Biochemist: A phenylalanine sits in a loop of our target, the fibrinogen-binding protein of Staphylococcus aureus, beside helices rich in charged and polar residues.

The target sequence is: SEGYGPREKKPVSINHNIVEYNDGTFKYQSRPKFNSTPKYIKFKHDYNILEFNDGTFEYGARPQFNKPAAKTDATIKKEQKLIQAQNLVREFEKTHTVSAHRKAQKAVNLVSFEYKVKKMVLQERIDNVLKQGLVK

The starting minibinder is: GLEEVLTPEQIREVEELYEELMRRLSWELRRRFMREFDELLRNFVRNTLMVPNSTPDNDAEILKEMLKDFFEVLTR

Computed backbone of the complex, before any changes:
Amino acid sequence: SEGYGPREKKPVSINHNIVEYNDGTFKYQSRPKFNSTPKYIKFKHDYNILEFNDGTFEYGARPQFNKPAAKTDATIKKEQKLIQAQNLVREFEKTHTVSAHRKAQKAVNLVSFEYKVKKMVLQERIDNVLKQGLVK
Amino acid sequence: GLEEVLTPEQIREVEELYEELMRRLSWELRRRFMREFDELLRNFVRNTLMVPNSTPDNDAEILKEMLKDFFEVLTR
């Protein structure tokens, strides 16, 4: 047995939403939406006109230069989970209790892989407290 | 392994989700997904065994969410 998934099928071409395989078949896959790429100010025009990286414009208000584009709901939720994990690890570092360990570990597990480095650092902080021992 | 922290039924549920997500990936991405999923599982088991009073029901749901998140990040 060659394992699960299509055996011997290899992609030979990948363009946006289309993957071509070595057996001549195609797979249509969804491309990421713009909301997975933060909108940012690409260019400031004189007269309070901002041009964004998606080609849209905003004017008529005093622009804040270098203001990042509005975040998607999914991104906001991921950032909230990161902040929650940071807070719970901090509480675990202060208290060393079994309950705080459980909460911190669950929160760190749910931190998105988009924040892999920060997630690894948070896990390392948990592990360091565990080396010191827990209080019931 | 995963049998140390989850029930056989929950392992089957995770495997079904894993296979569903694998079917939606290109061949090149499947290899990366498989490799990184192995690392994800090892870390999950290690970290979960260290948590006192952990329950399989909560841990299974957390693993499914981690798997969905990883798939989403890989395919973005």
């Amino acid at each position: 047995s060659e394992g699960y998934g299509p055996r011997e099928k290899k992609p030979v071409s990948i363009n946006h939403n289309i993957v071509e395989y070595n057996d001549g078949t195609f797979k249509y896959q969804s491309r990421p939406k713009f909301n997975s790429t933060p909108k940012y100010i690409k260019f400031k025009h004189d007269y309070n006109i901002l041009e964004f990286n998606d080609g849209t414009f905003e004017y008529g208000a005093r622009p804040q230069f270098n203001k990042p584009a509005a975040k998607t709901d999914a991104t906001i939720k991921k950032e909230q989970k990161l902040i929650q994990a940071q807070n719970l690890v901090r509480e675990f570092e202060k208290t060393h209790t079994v309950s705080a360990h459980r909460k911190a570990q669950k929160a760190v597990n749910l931190v998105s892989f988009e924040y892999k480095v920060k997630k690894m650092v948070l896990q390392e902080r948990i592990d360091n407290v565990l080396k010191q021992g827990l209080v019931k | 392994g995963l049998e140390e922290v989850l029930t056989p039924e929950q392992i089957r549920e995770v495997e079904e989700l894993y296979e569903e997500l694998m079917r939606r990936l290109s061949w090149e991405l499947r290899r990366r997904f498989m490799r990184e999923f192995d690392e994800l599982l090892r870390n999950f088991v290690r970290n979960t065994l260290m948590v006192p009073n952990s329950t399989p029901d909560n841990d299974a749901e957390i693993l499914k969410e981690m798997l969905k998140d990883f798939f989403e990040v890989l395919t973005r």

How are replacements in the binder judged?

Structural biologist: Both the structures and the effects on binding are computed from modelled interfaces, with nothing measured. Each trial is compared with the reference, the best design so far.

Biochemist: Take N58->E, in binder helix 3. The asparagine only grazes target R102 and K106.

Structural biologist: Predicted affinity increases greatly, and this becomes the reference. E58 rests against K106 and forms a salt bridge with it. The longer, negatively charged side chain probably suits this basic patch.

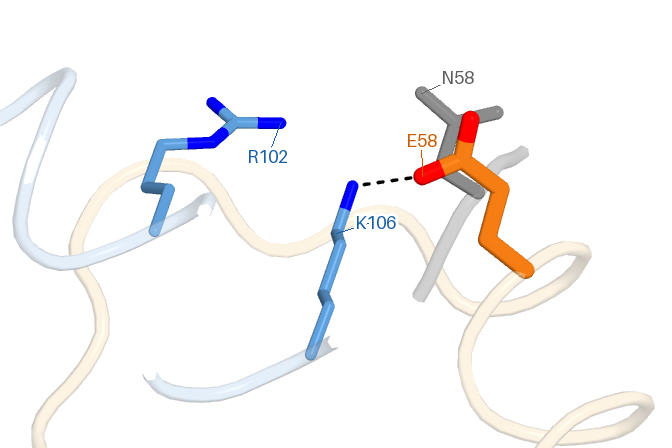
N58->E with target R102 and K106, showing the old side chain in gray, the new in orange and target residues in blue. Only one of the repeated predictions is pictured each time, with dashes for its possible hydrogen bonds; the description keeps to bonds found in a majority of the models.

Biochemist: In helix 2, binder N47 lies against target Q105 and hydrogen-bonds to Q123. What does N47->Q do?

Structural biologist: It ranks far lower. Q47 touches Q123 without the hydrogen bond and leaves Q105, while binder V51 loses target R102 and Q105. The extra methylene may push the amide out of position.

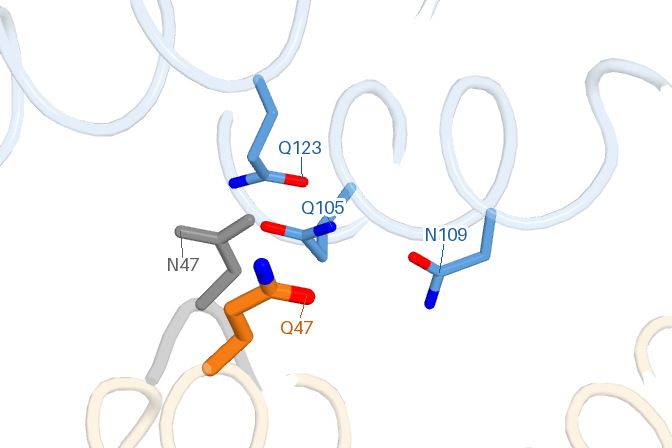
N47->Q with target Q105, N109 and Q123.

Biochemist: And D69->S, in helix 3? The aspartate sits against target S112, hydrogen-bonding to it and to the backbone of F113.

Structural biologist: Predicted affinity decreases sharply. The binder can no longer be placed reliably, so its new contacts are unknown. Serine is probably too short to secure that loop, and it lacks the charge.

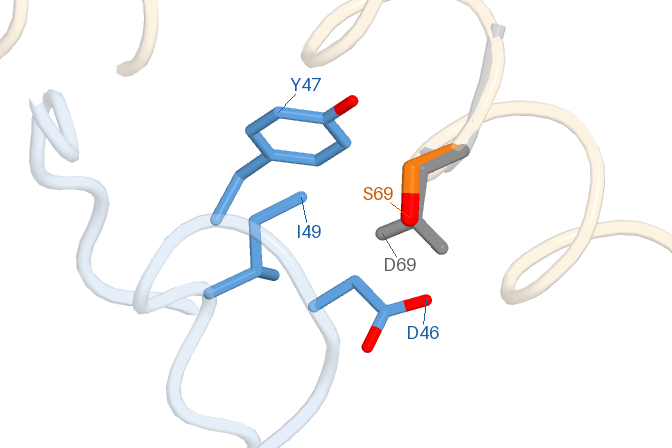
D69->S, with the old binder overlaid on the new pose, near target D46, Y47 and I49.

Biochemist: M50->R changes a helix 2 residue that leans on target L130. How does it fare?

Structural biologist: It ranks higher and is carried forward. R50 keeps the L130 contact and forms a salt bridge with target D127, which binder R46 gives up. Arginine seems to serve both neighbours, with its aliphatic stem and charged tip.

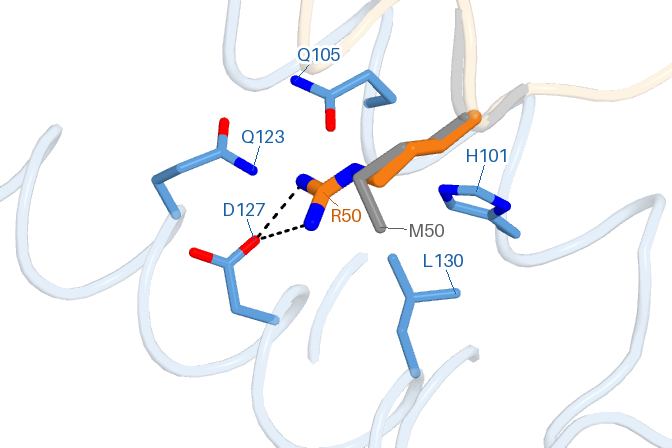
M50->R with target residues including D127 and L130.

Biochemist: Binder V51, in a loop, nestles against target H101, R102 and Q105. What about V51->T?

Structural biologist: Predicted affinity decreases. T51 retains only R102, and binder R76 loses its salt bridge to target E114. Threonine is shaped like valine, so its hydroxyl may be a poor substitute for a methyl here.

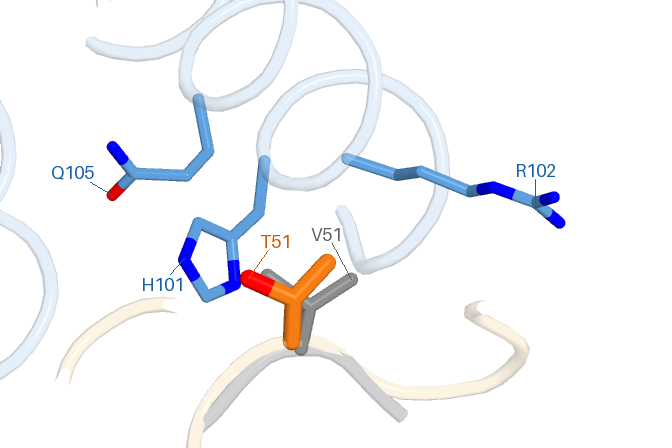
V51->T with target H101, R102 and Q105.

Biochemist: And V51->A, starting from those same valine contacts?

Structural biologist: That also ranks lower. A51 reaches only Q105, although binder D59 gains a salt bridge to target R102. Together, these trials suggest that the position needs both bulk and nonpolar character.

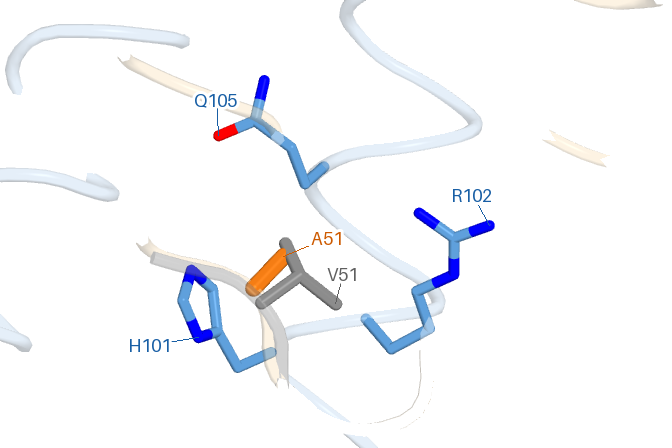
V51->A with target H101, R102 and Q105.

Biochemist: In the same loop, N53 just brushes target R102. What follows from N53->P?

Structural biologist: A slight increase in predicted affinity, so proline joins the reference. P53 settles against R102, and binder T55 gains a hydrogen bond to target K106, though binder P52 leaves target V98. Proline may stiffen the loop in a useful shape.

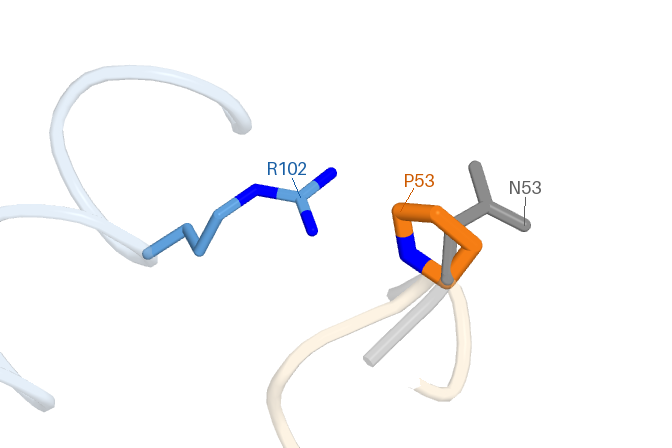
N53->P, with the old binder overlaid on the new pose, beside target R102.

Biochemist: R31, in binder helix 2, has no lasting contact with the target. Does R31->H matter?

Structural biologist: The ranking is about level, so R31 stays. H31 meets target Y21, and binder W27 meets target N17, I18 and V19. These contacts outside the main site apparently add little.

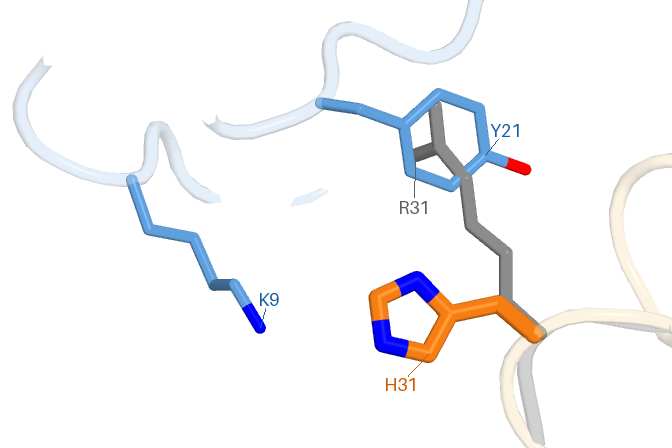
R31->H, with the old binder overlaid on the new pose, near target K9 and Y21.

Biochemist: What about G1->D, at the binder's N-terminus, where glycine has no regular target partner?

Structural biologist: Predicted affinity is essentially unchanged, and glycine is kept. D1 finds no partner either. Elsewhere, gains such as binder W27 against target P11 may offset losses such as binder R50 against target L130.

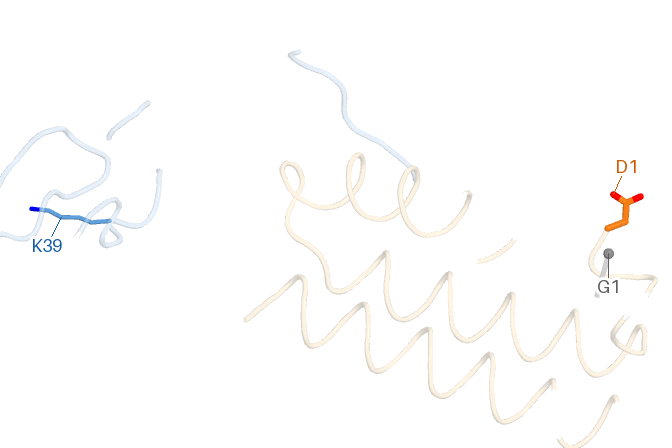
G1->D with target K39.

Biochemist: Y18->W alters helix 1, where the tyrosine makes no consistent target contact. What happens?

Structural biologist: The design ranks much lower. W18 also stays off the target. Binder V51 loses target H101 as the pose shifts, while binder E36 gains a salt bridge to target K116. The contacts don't explain so large a drop.

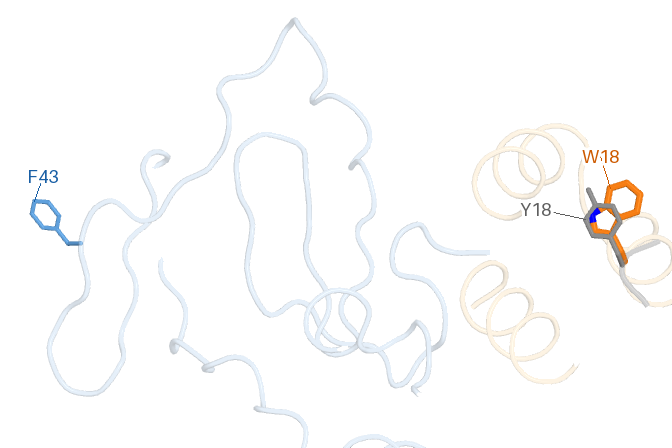
Y18->W with target F43.

Biochemist: Binder F70, in helix 3, presses against the target's loop phenylalanine, F113. How does F70->I compare?

Structural biologist: Predicted affinity decreases slightly. I70 still touches F113, but binder L40 no longer does, and binder E72 loses its salt bridge to target K78. The aromatic ring may support this hydrophobic cluster a little better.

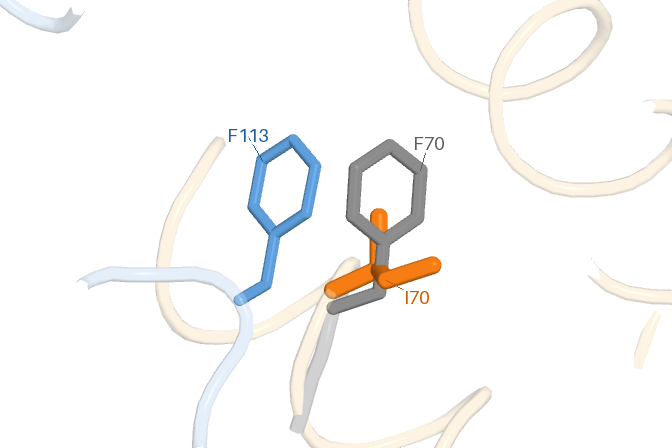
F70->I, with the old binder overlaid on the new pose, beside target F113.

Biochemist: And M34->E, in helix 2? The methionine has no stable hold on the target.

Structural biologist: It ranks about the same and isn't adopted. E34 has no hold either. Binder P53 gains a backbone hydrogen bond to target R102 while binder E72 loses its bridge to target K78, possibly an even trade.

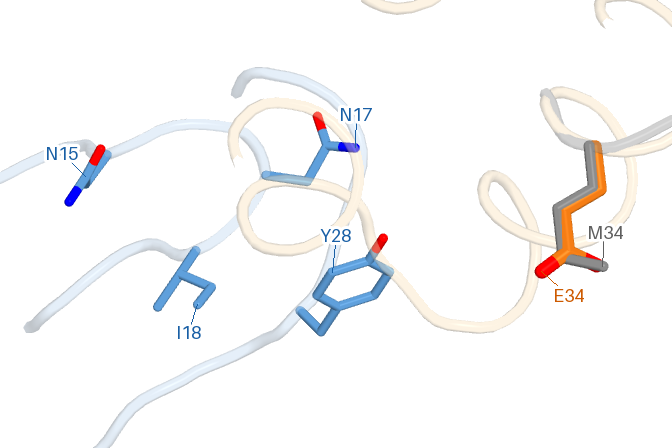
M34->E with target N15, N17, I18 and Y28.

Biochemist: R30, also in helix 2, lacks a steady target partner in the reference. What does R30->V bring?

Structural biologist: A large decrease in predicted affinity. V30 remains unengaged, binder V73 loses target E114, and binder W27 and E28 pick up contacts near the target's N-terminus. Valine's low helix propensity might contribute, but the contacts offer no clear cause.

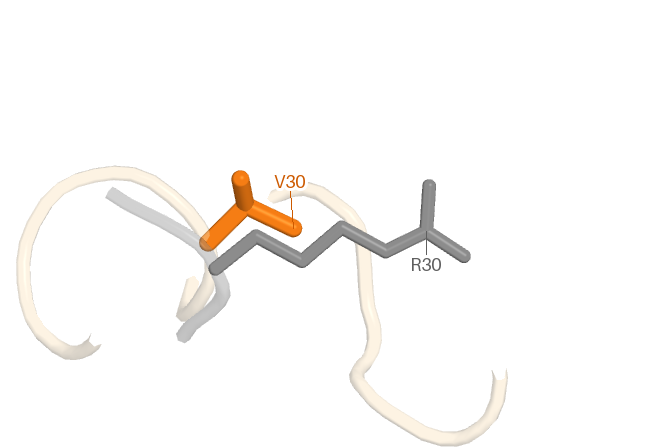
R30->V, with the old binder overlaid on the new pose and no target residue close enough to draw.

Biochemist: E3->Q removes a charge from the binder's opening loop, where E3 makes no persistent target contact. Is there any effect?

Structural biologist: The ranking hardly moves, and the reference stands. Q3 likewise has no partner. Binder E19 and S26 gain hydrogen bonds to target H16 and Y40, respectively, seemingly to little benefit.

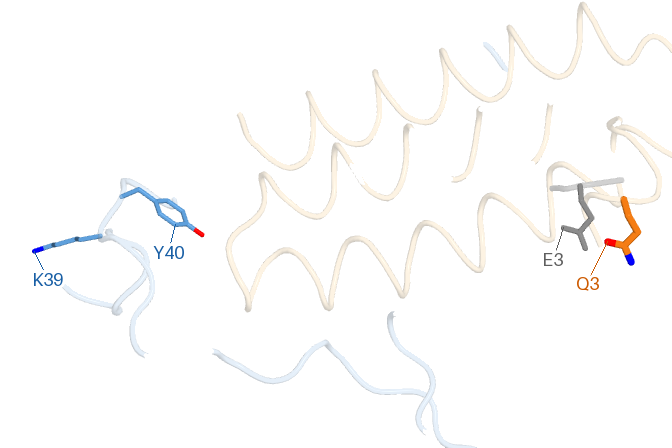
E3->Q with target K39 and Y40.

Biochemist: Which design ranks highest overall?

Structural biologist: The one combining N58->E, M50->R and N53->P. It ranks far higher than the start, and its interface is predicted with confidence.

Its sequence is: GLEEVLTPEQIREVEELYEELMRRLSWELRRRFMREFDELLRNFVRNTLRVPPSTPDEDAEILKEMLKDFFEVLTR

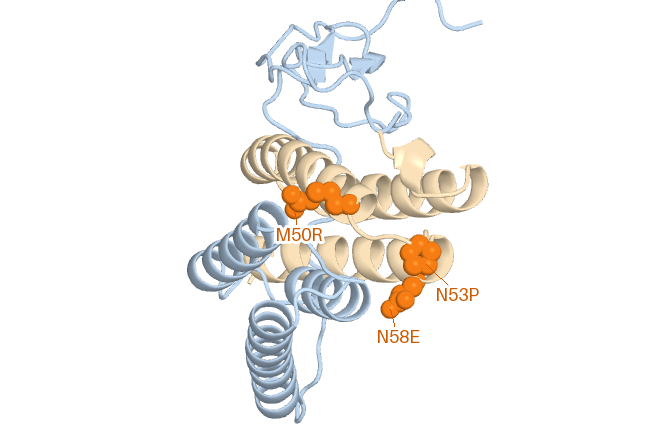
The whole final complex, with the target pale blue, the binder pale orange and the side chains from M50->R, N53->P and N58->E as orange spheres.

Biochemist: So what does this target want from a binder?

Structural biologist: Along the target's helices, the predictions favor complementary charges: binder E58 and D59 at target K106, and binder R50 at target D127, with its stem on L130. They favor a short amide at binder position 47 for target Q123, valine at 51 against target H101, R102 and Q105, and, mildly, proline at 53.

At the target's loop, they favor aspartate at binder position 69 to hydrogen-bond with S112 and the F113 backbone. Hydrophobic binder residues L40, F70 and V73 surround F113, with a slight preference for phenylalanine over isoleucine at 70. Binder I62, M66 and E72 also line the modelled interface, though no trial tests them.

The predictions argue against lengthening binder residue 47, shortening 69 to serine, or making 51 smaller or more polar. Positions away from the interface need care too: several tolerate replacement, but tryptophan at 18 and valine at 30 each greatly decrease predicted affinity.